Substitutions in a nanobody against an HTH arsR-type domain-containing protein

A loop glycine with its backbone open to hydrogen bonding marked the site on the target, an HTH arsR-type domain-containing protein from unclassified Elusimicrobiota. Around it lay helices, strands and several charged side chains. The binder was a 115-residue nanobody (VHH). Every structure and binding outcome described here was computed, not measured.

Target sequence: MQYERIFKALSDKTRLRILYVLLKAGKALCICEIMDALQLAHYNISRHMKDLKVTGLVNEKRVGKFIFYALDDSGNRFIKDIIKAVDSIPGNDFRDDMGRLKKRLSLREDNKCVIGILKNGISK

Starting nanobody: QVQLVESGGALVQPGGSLRLSCAASGFTISIKTVRWYRQAPGKEREWVAGMIGSSTVGSYEDSVKGRFTISRDDARNTVYLQMNSLKPEDTAVYYCNVEYWENYWGQGTQVTVSS

A model of the two together, with the target as the first chain:
Amino acid sequence: MQYERIFKALSDKTRLRILYVLLKAGKALCICEIMDALQLAHYNISRHMKDLKVTGLVNEKRVGKFIFYALDDSGNRFIKDIIKAVDSIPGNDFRDDMGRLKKRLSLREDNKCVIGILKNGISK
Amino acid sequence: QVQLVESGGALVQPGGSLRLSCAASGFTISIKTVRWYRQAPGKEREWVAGMIGSSTVGSYEDSVKGRFTISRDDARNTVYLQMNSLKPEDTAVYYCNVEYWENYWGQGTQVTVSS
């Protein structure tokens, strides 16, 4: 394990926002949900996810038509301690991301992700 | 091979106590949302208790508040439901639920409270 790679991954605000929403959601999120929560384009989220996946902090899985991401705390003690550190960040620092995430998650049908037809999650 | 296995269901008298366990294999339950549901004969499955993500605070359906306590032991990869002051209306099959890639369910464990 290259510990400096993990710290480099965490030194980016967008990757930290991704980790935070995955952690506080307490479940796997599809890429559309992460996009709407952070208000970032697919290519931006995908690039940061690639960096997070190589650290072992995040796993990816295709479920039906959607790509899902989840935190992986099954690693060694160092990985668990990193996740605990992210968990300790004050809730108000990511309030807007979490608010948009909760709104997007309310659109799930039968607890399954829905494809967003929305510019920023929800549109008429 | 993700699996949840509930245990601890039994026949007990009103006022008694039981502790249900839900052992997870194939994934870790830490930082994941865990819940207990129950289904009485002829009724729909209903939520009983939950613990969202990394939270250490349980939430409960009104009829079990103060009597039931959800907890988790991440080292043993197990979720618990401590049930005190049991009543005949608590009679049901109790199901463990964990959110991860999808909703995972156990097979259920029967709790019977006979008057």
């Amino acid at each position: 394990m290259q510990y400096e790679r993990i710290f480099k991954a965490l030194s980016d605000k967008t990757r930290l926002r991704i980790l935070y929403v995955l952690l506080k959601a307490g479940k796997a999120l599809c890429i559309c949900e992460i996009m709407d929560a952070l208000q970032l384009a697919h290519y931006n989220i995908s690039r940061h996810m690639k960096d997070l996946k190589v650290t072992g902090l995040v796993n990816e899985k295709r479920v039906g038509k959607f790509i899902f991401y989840a935190l992986d705390d099954s690693g060694n003690r160092f990985i668990k301690d990193i996740i605990k550190a992210v968990d300790s960040i004050p809730g108000n620092d990511f309030r807007d991301d979490m608010g948009r995430l909760k709104k997007r998650l309310s659109l799930r049908e039968d607890n399954k992700c829905v494809i967003g037809i929305l510019k920023n999650g929800i549109s008429k | 091979q993700v699996q949840l296995v509930e245990s601890g269901g039994a026949l007990v008298q009103p006022g008694g106590s039981l502790r249900l366990s839900c052992a997870a294999s194939g994934f870790t339950i830490s930082i994941k949302t865990v819940r207990w549901y129950r289904q009485a004969p002829g009724k729909e499955r209903e939520w009983v208790a939950g613990m969202i993500g990394s939270s250490t605070v349980g939430s409960y359906e009104d009829s079990v508040k103060g009597r039931f306590t959800i907890s988790r032991d991440d080292a043993r990869n197990t979720v618990y439901l401590q049930m005190n002051s049991l009543k005949p209306e608590d009679t049901a099959v109790y199901y463990c639920n964990v959110e991860y890639w999808e909703n995972y369910w156990g097979q259920g464990t029967q709790v019977t409270v006979s008057s």

Numbering ran sequentially along each chain, not by an antibody scheme. At the start, the nanobody's CDR1 hydrogen-bonded through Ser30 to target Asp73 and through Thr33 to the glycine, Gly26, while Ile31 lay against target Leu23, Leu71 and Asp73. CDR2 reached target Asp87, and CDR3 covered the strands and nearby loops. A script chose the substitutions, all in the nanobody, and each mutant was compared with the incumbent, the best design up to that point.

The first mutant, p.Glu99Ile + p.Tyr100Trp + p.Asn103Ser, altered CDR3. Glu99 had formed a salt bridge with target Lys27, Tyr100 had paired backbones with target Ala28 and touched Ala70, and Asn103 had hydrogen-bonded to target Asn111. Following these substitutions, the nanobody was predicted to bind more strongly, and it became the incumbent. Ile99 rested against Lys27, and Ser103 only grazed Asn111. Trp100 kept the backbone bond, spread over target Gly26, Lys27, Ala70, Leu71 and Asp73, and hydrogen-bonded to Asp73. That aspartate exchanged binder Ser30 and Ile31 for a salt bridge with binder Lys32. The broad indole plausibly helped, although no substitution was isolated.

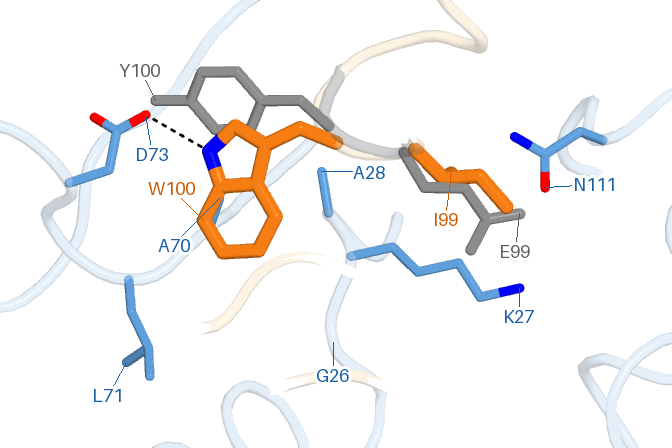
The substitutions p.Tyr100Trp + p.Glu99Ile, with old side chains in gray, new ones in orange and target residues, including Lys27, Ala70 and Asp73, in blue. In every panel, a dashed line is a polar contact in that particular model; the discussion ignores those that don't recur across predictions.

In p.Gly53Glu + p.Ile99Leu, the residues replaced were CDR2 Gly53, which had brushed target Gly26, and Ile99, which had leaned on target Lys27. Predicted binding after the pair was much weaker. No reliable arrangement of the complex emerged, so contacts could not explain the loss.

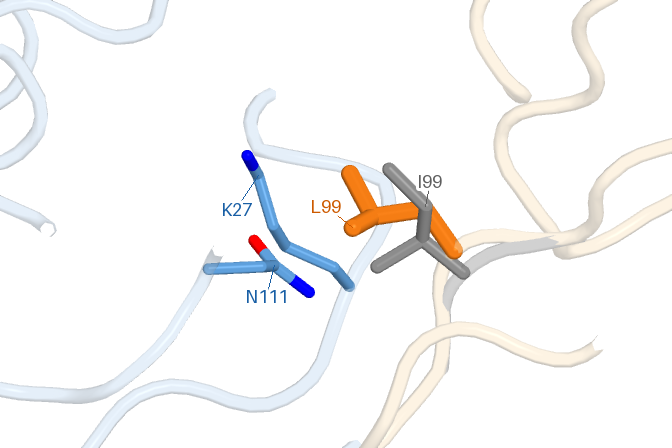
The p.Ile99Leu substitution by target Lys27 and Asn111, with the mutant laid onto the incumbent's pose.

The mutant p.Ile52Thr + p.Gly53Leu + p.Ser54Asp rewrote part of CDR2. Ile52 and Gly53 had skimmed the target from Lys24 to Gly26, and Ser54 had hydrogen-bonded to Asp87 on a target helix. As modelled, this variant probably bound less strongly. Thr52 made no lasting contact, Leu53 met target Leu23, and Asp54 formed a salt bridge with Lys24 but sat close to Asp87. Replacing a hydrogen bond with repulsion between carboxylates may have outweighed the gains.

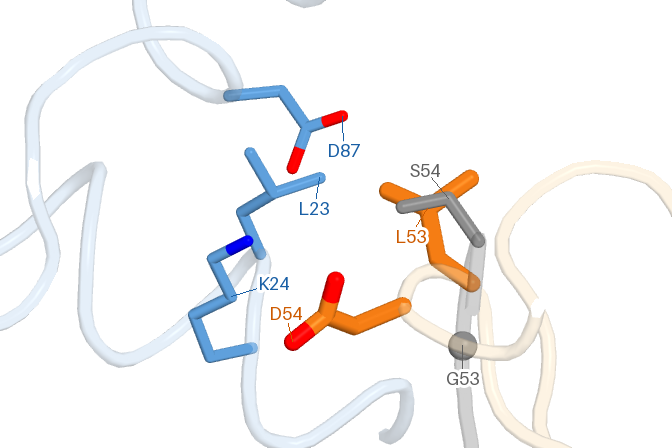
The p.Ser54Asp + p.Gly53Leu pair near target Leu23, Lys24 and Asp87, with the incumbent laid onto the new pose.

Next, p.Lys32Ile + p.Ile52Val + p.Ser103Thr changed each CDR. Lys32 had held the salt bridge to target Asp73, whereas Ile52 and Ser103 had made only glancing contacts. This binder was expected to bind far less avidly than the incumbent. It sat differently on the target, with Ile32 against Gly26 and Lys27, Val52 near Ala70 and Leu71, and Thr103 near Asp87. Losing the charge pair may have helped to dislodge the earlier orientation.

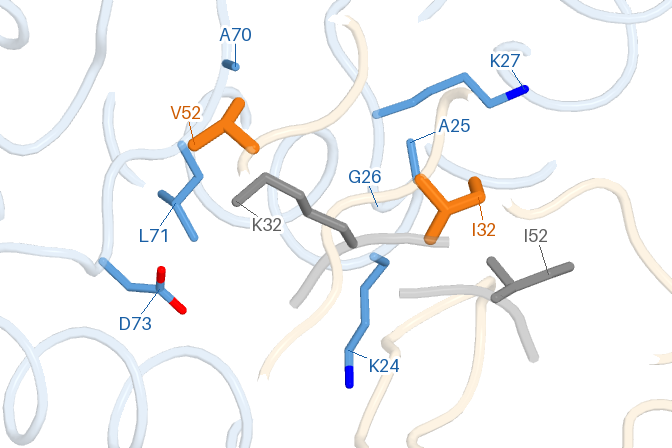
The p.Lys32Ile + p.Ile52Val pair with target Gly26, Lys27, Ala70, Leu71 and Asp73.

Both CDR3 tryptophans were exchanged in p.Trp100Tyr + p.Trp101Phe. Trp100 had spanned the target's Gly26 and Asp73 loops, and Trp101 had lain over target Ala28, Asn59 to Lys61, and Phe68 to Ala70. Against the incumbent, computed binding was much weaker. Phe101 touched the same residues as before. Tyr100 kept Ala28 and Ala70 and bonded to the backbone of target Leu71, but lost Gly26, Lys27 and Asp73, and Asp73 returned from binder Lys32 to Ser30 and Ile31. The smaller rings presumably covered the surface less fully.

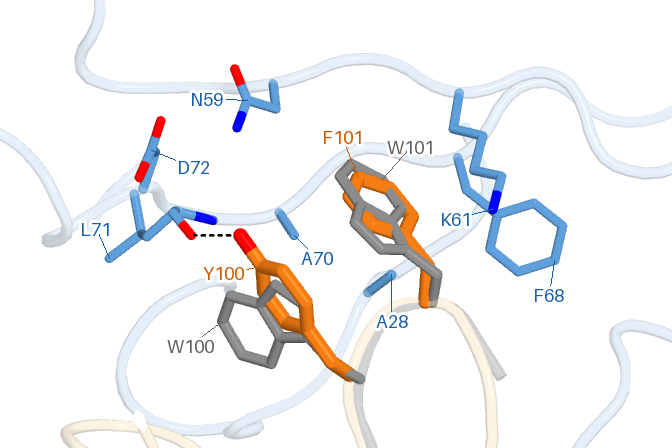
The p.Trp101Phe + p.Trp100Tyr pair among target Ala28, Asn59, Lys61, Phe68, Ala70 and Leu71.

In p.Thr28Ser + p.Trp100Tyr + p.Ser103Asn, Trp100 was replaced along with CDR1 Thr28, at the fringe of target Asp73, and Ser103, at the fringe of target Asn111. With these substitutions, the modelled binder appeared to bind far less tightly. Ser28 and Asn103 stayed marginal. Tyr100 retained target Gly26, Lys27, Ala28 and Ala70, but bonded to the Leu71 backbone in place of Asp73, which now nestled against binder Ile31 rather than Lys32. This suggested that a phenol could not reproduce the indole's fit beside Asp73.

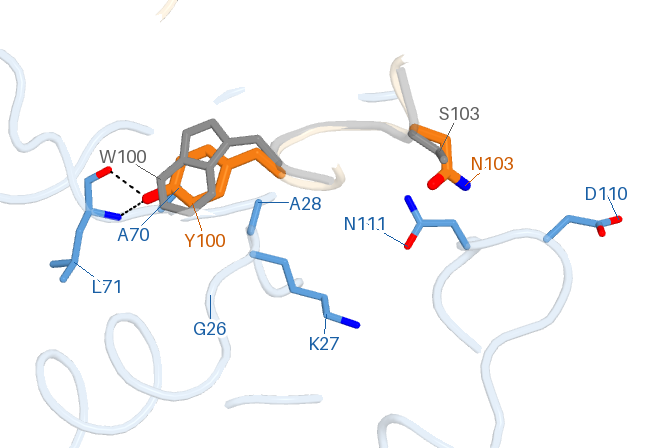
The p.Trp100Tyr + p.Ser103Asn pair with target Gly26, Lys27, Ala70, Leu71 and Asn111.

The CDR1 mutant p.Thr28Ser + p.Ile31Gly replaced the peripheral threonine and the isoleucine that had rested on target Leu23. Following the change, the nanobody was predicted to bind much more weakly. Its placement was uncertain, leaving no contacts to inspect. Glycine could have both removed a hydrophobic contact and loosened the loop.

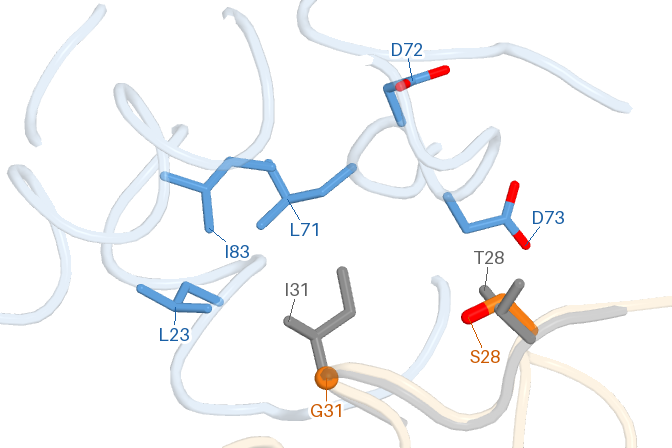
The p.Ile31Gly + p.Thr28Ser mutant laid onto the incumbent's pose, near target Leu23, Leu71, Asp73 and Ile83.

The pair p.Ser54Gln + p.Trp101His altered the hydroxyl that had bonded to target Asp87 and the indole that had covered the target's strands. Computed binding afterwards was far weaker, and the complex could not be modelled with confidence. Histidine, smaller and more polar than tryptophan, may have suited the strand surface poorly, though glutamine could also have contributed.

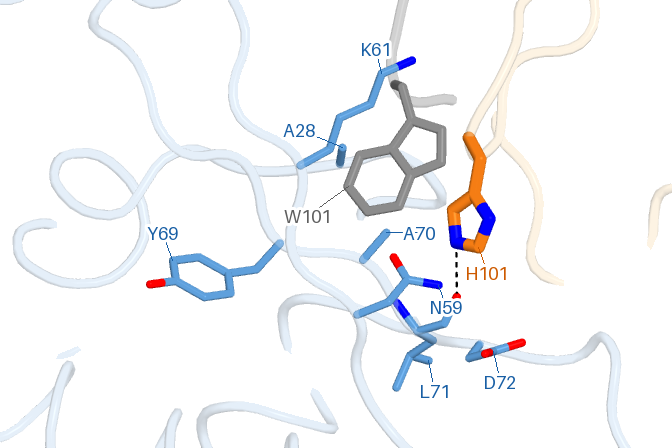
The p.Trp101His substitution by target Ala28, Asn59, Lys61, Tyr69 and Ala70.

In p.Thr28Glu + p.Thr33Lys + p.Ile52Gln, the lightly engaged Thr28 and Ile52 changed together with Thr33, whose backbone and hydroxyl had both bonded to the backbone of target Gly26. By prediction, the variant probably bound less strongly. Glu28 gained a salt bridge to target Lys80, and Gln52 remained peripheral. Lys33 preserved the backbone pairing but lacked the hydroxyl bond and brought positive charge near target Lys27, a likely cost.

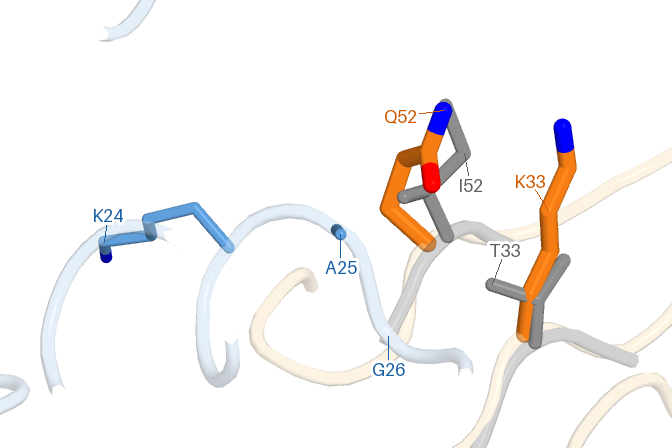
The p.Thr33Lys + p.Ile52Gln pair beside target Lys24, Ala25 and Gly26.

The mutant p.Thr33Gln + p.Gly53Arg + p.Ser54Gly replaced the threonine bonded to target Gly26, the glycine that had brushed it, and the serine bonded to target Asp87. It was expected to bind much less avidly than the incumbent. Gln33 kept the backbone pairing and bonded to the backbone of target Ala25. Arg53 formed a salt bridge with Asp87 but pressed against the like-charged target Lys24, while Gly54 had no stable partner. Repulsion and the missing hydroxyls may have overwhelmed the new bonds.

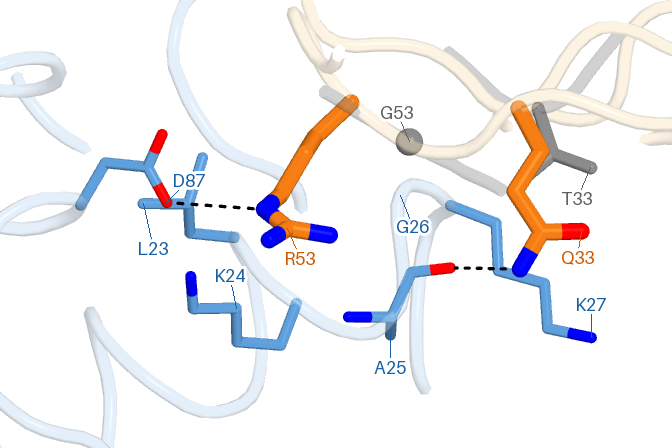
The p.Thr33Gln + p.Gly53Arg pair with target Lys24, Ala25, Gly26 and Asp87.

Then came p.Gly53Thr + p.Ile99Ala + p.Trp101Met, at positions that had faced the target's Gly26, Lys27 and strands, respectively. Relative to the incumbent, predicted binding was far weaker. No trustworthy pose was obtained, but a shortened side chain at 99 and a flexible one in place of the flat ring at 101 would plausibly have buried less surface.

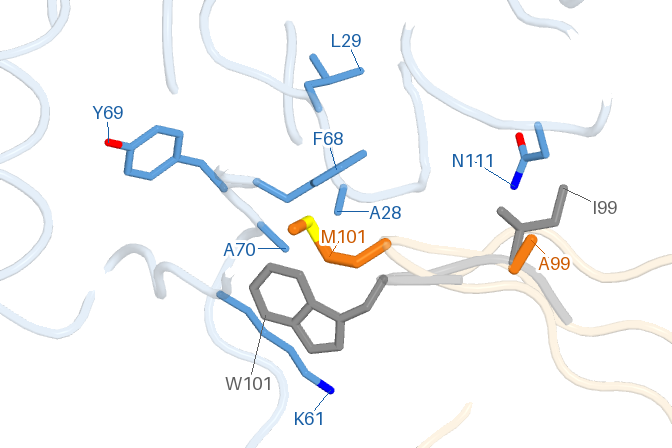
The p.Trp101Met + p.Ile99Ala pair laid onto the incumbent's pose, near target Ala28, Lys61, Phe68, Ala70 and Asn111.

The pair p.Thr33Tyr + p.Ile99Tyr put aromatic rings where threonine had bonded to target Gly26 and isoleucine had touched target Lys27. With them, the binder appeared in the prediction to hold the target far less tightly. Its position was unresolved, so crowding around that target loop was only a possible explanation.

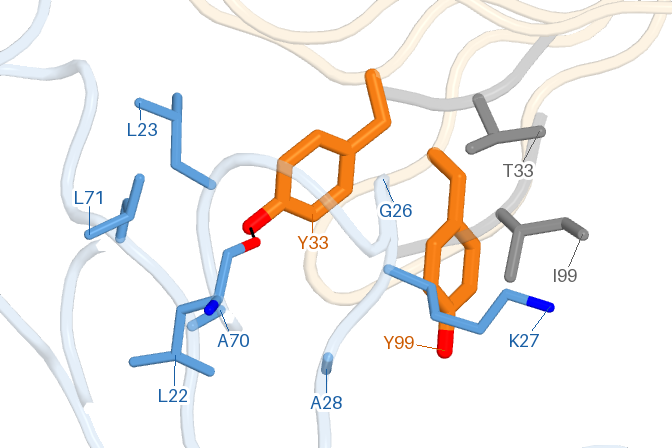
The p.Thr33Tyr + p.Ile99Tyr pair around target Leu23, Gly26, Lys27 and Ala28.

In p.Thr28Val + p.Thr33Ser + p.Trp101Tyr, the old residues had respectively grazed target Asp73, bonded to Gly26 and covered the strands. Following these substitutions, the nanobody was computed to bind more weakly. Val28 stayed marginal, and Ser33 reproduced threonine's hydrogen bonds. Tyr101 kept much of the strand contact and bonded to the backbone of target Asn59, but no longer lay against Asn59 or Glu60. The smaller footprint was a plausible cause.

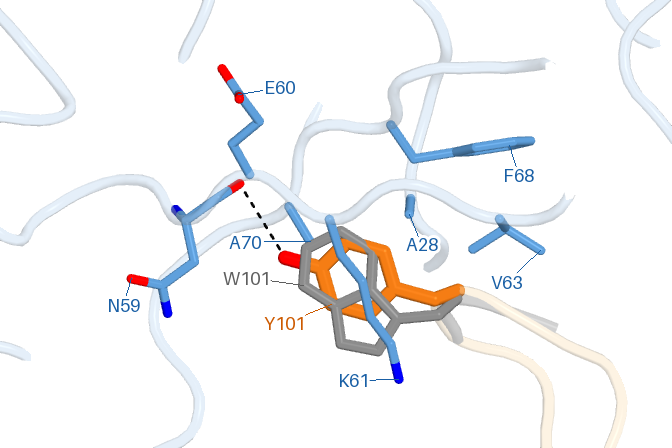
The p.Trp101Tyr substitution over target Asn59, Glu60, Lys61, Phe68 and Ala70.

The mutant p.Ser54Gly + p.Ile99Ala + p.Ser103Pro changed the partners of target Asp87 and Lys27 and the serine near target Asn111. Modelled binding afterwards was much weaker. Gly54 lost the hydrogen bond, Ala99 still reached Lys27, and Pro103 settled against Asn111. Elsewhere in the binder, Arg35 came near the like-charged Lys27, Lys32 fitted less closely to target Asp73, and Thr33 lost its side-chain bond to target Gly26. The disturbance seemed to have spread beyond the substituted positions.

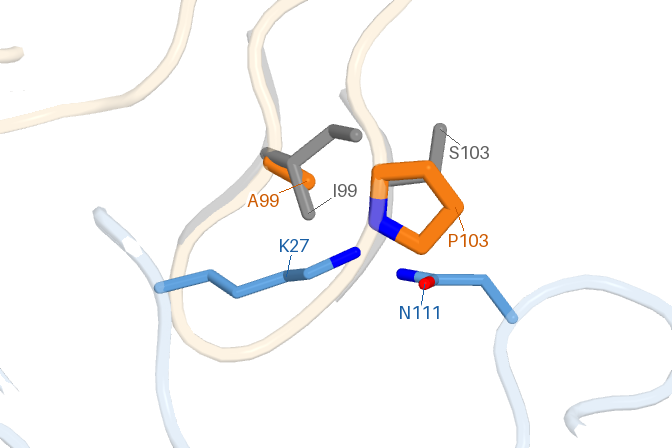
The p.Ile99Ala + p.Ser103Pro pair beside target Lys27 and Asn111.

The pair p.Ser54Thr + p.Ile99Leu again changed the serine bonded to target Asp87 and the isoleucine against target Lys27. As modelled, this variant probably bound more strongly, and it became the incumbent. Thr54 kept the hydrogen bond and added close contact with Asp87, while Leu99 reached target Asn111 as well as Lys27. Each apparently improved the fit while preserving the chemistry, though their shares could not be separated. The result also pointed to glutamate as the likelier liability in p.Gly53Glu + p.Ile99Leu.

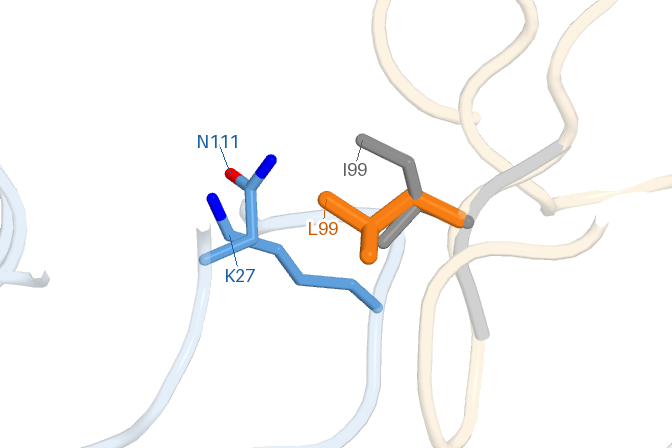
The p.Ile99Leu substitution beside target Lys27 and Asn111.

On this background, p.Trp100Tyr + p.Ser103Asn restored starting residues where Trp100 had bonded to target Asp73 and Ser103 had skimmed target Asn111. The mutant was expected to bind far less avidly than the incumbent. Tyr100 again bonded to the backbone of target Leu71 and left Asp73, which regained binder Ser30 and Ile31 and fitted less closely against Lys32. Asn103 hardly engaged the target, making the lost indole the likelier cause.

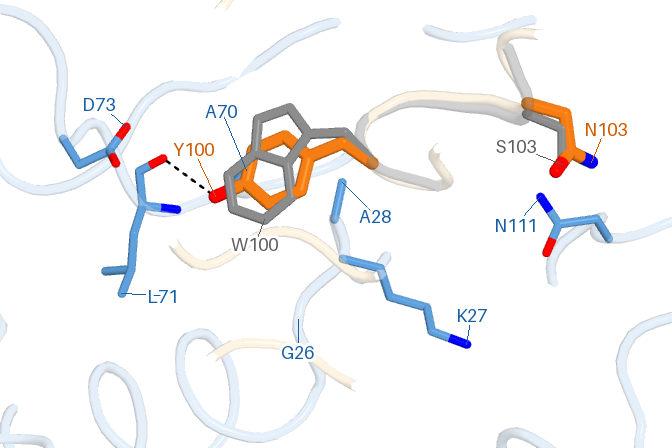
The p.Trp100Tyr + p.Ser103Asn pair with target Ala28, Ala70, Leu71, Asp73 and Asn111.

In p.Thr54Glu + p.Trp101Leu + p.Ser103Pro, the old side chains had bonded to target Asp87, covered the strands and brushed Asn111. Compared with the incumbent, computed binding was much weaker, with no dependable model of the complex. An acid beside Asp87, the missing aromatic ring and a proline constraining CDR3 could each have contributed.

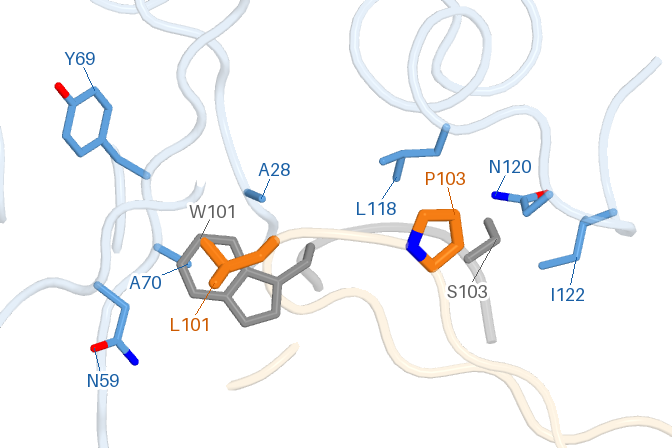
The p.Trp101Leu + p.Ser103Pro pair with target Ala28, Asn59, Tyr69 and Ala70.

The pair p.Lys32Pro + p.Trp100Tyr replaced both the salt-bridge partner and the hydrogen-bond partner of target Asp73. With these substitutions, the modelled binder appeared to bind far less tightly. It could not be placed reliably, so a lost hold on Asp73, or a CDR1 distorted by proline, remained conjecture.

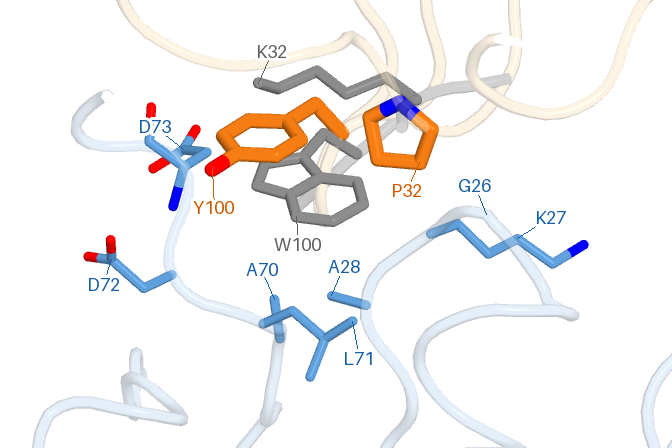
The p.Trp100Tyr + p.Lys32Pro mutant laid onto the incumbent's pose, near target Gly26, Lys27, Leu71 and Asp73.

The best design overall carried p.Ser54Thr + p.Glu99Leu + p.Tyr100Trp + p.Asn103Ser relative to the start. It was predicted to bind more strongly than the starting nanobody, and its interface was modelled with confidence.

Final nanobody: QVQLVESGGALVQPGGSLRLSCAASGFTISIKTVRWYRQAPGKEREWVAGMIGTSTVGSYEDSVKGRFTISRDDARNTVYLQMNSLKPEDTAVYYCNVLWWESYWGQGTQVTVSS

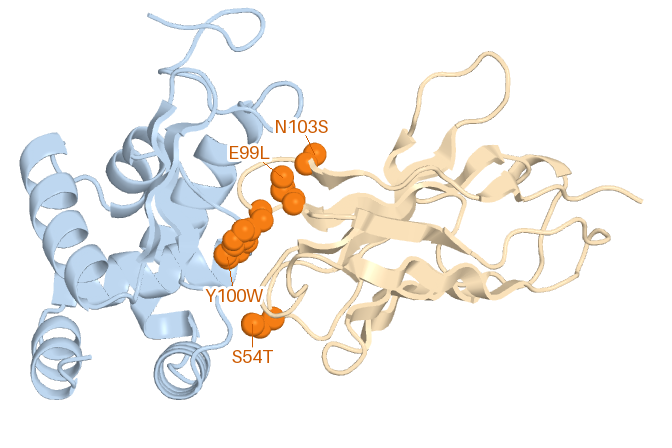
The whole final complex, with the target in pale blue, the binder in pale orange and side chains that differ from the start as orange spheres.

The predictions favored a binder built around adjacent CDR3 tryptophans, with Trp100 pairing backbones with target Ala28 and bonding to Asp73, and Trp101 lying across the target's strands. Around them, the preferred residues were an aliphatic Leu99 against target Lys27 and Asn111, a hydrophobic Ile31 on target Leu23, and a positive Lys32 opposite target Asp73. Small hydroxyl side chains suited binder positions 33 and 54, where threonines bonded to target Gly26 and Asp87.

Because every mutant combined substitutions, the lessons for single positions remained inferences. The predictions disfavored designs that shrank either tryptophan, cut binder positions 31, 54 or 99 down to glycine or alanine, replaced Lys32 or Gly53, or put bulky residues at 33. They also disfavored like charges near target Lys24, Lys27 or Asp87, even when the same mutant gained a salt bridge.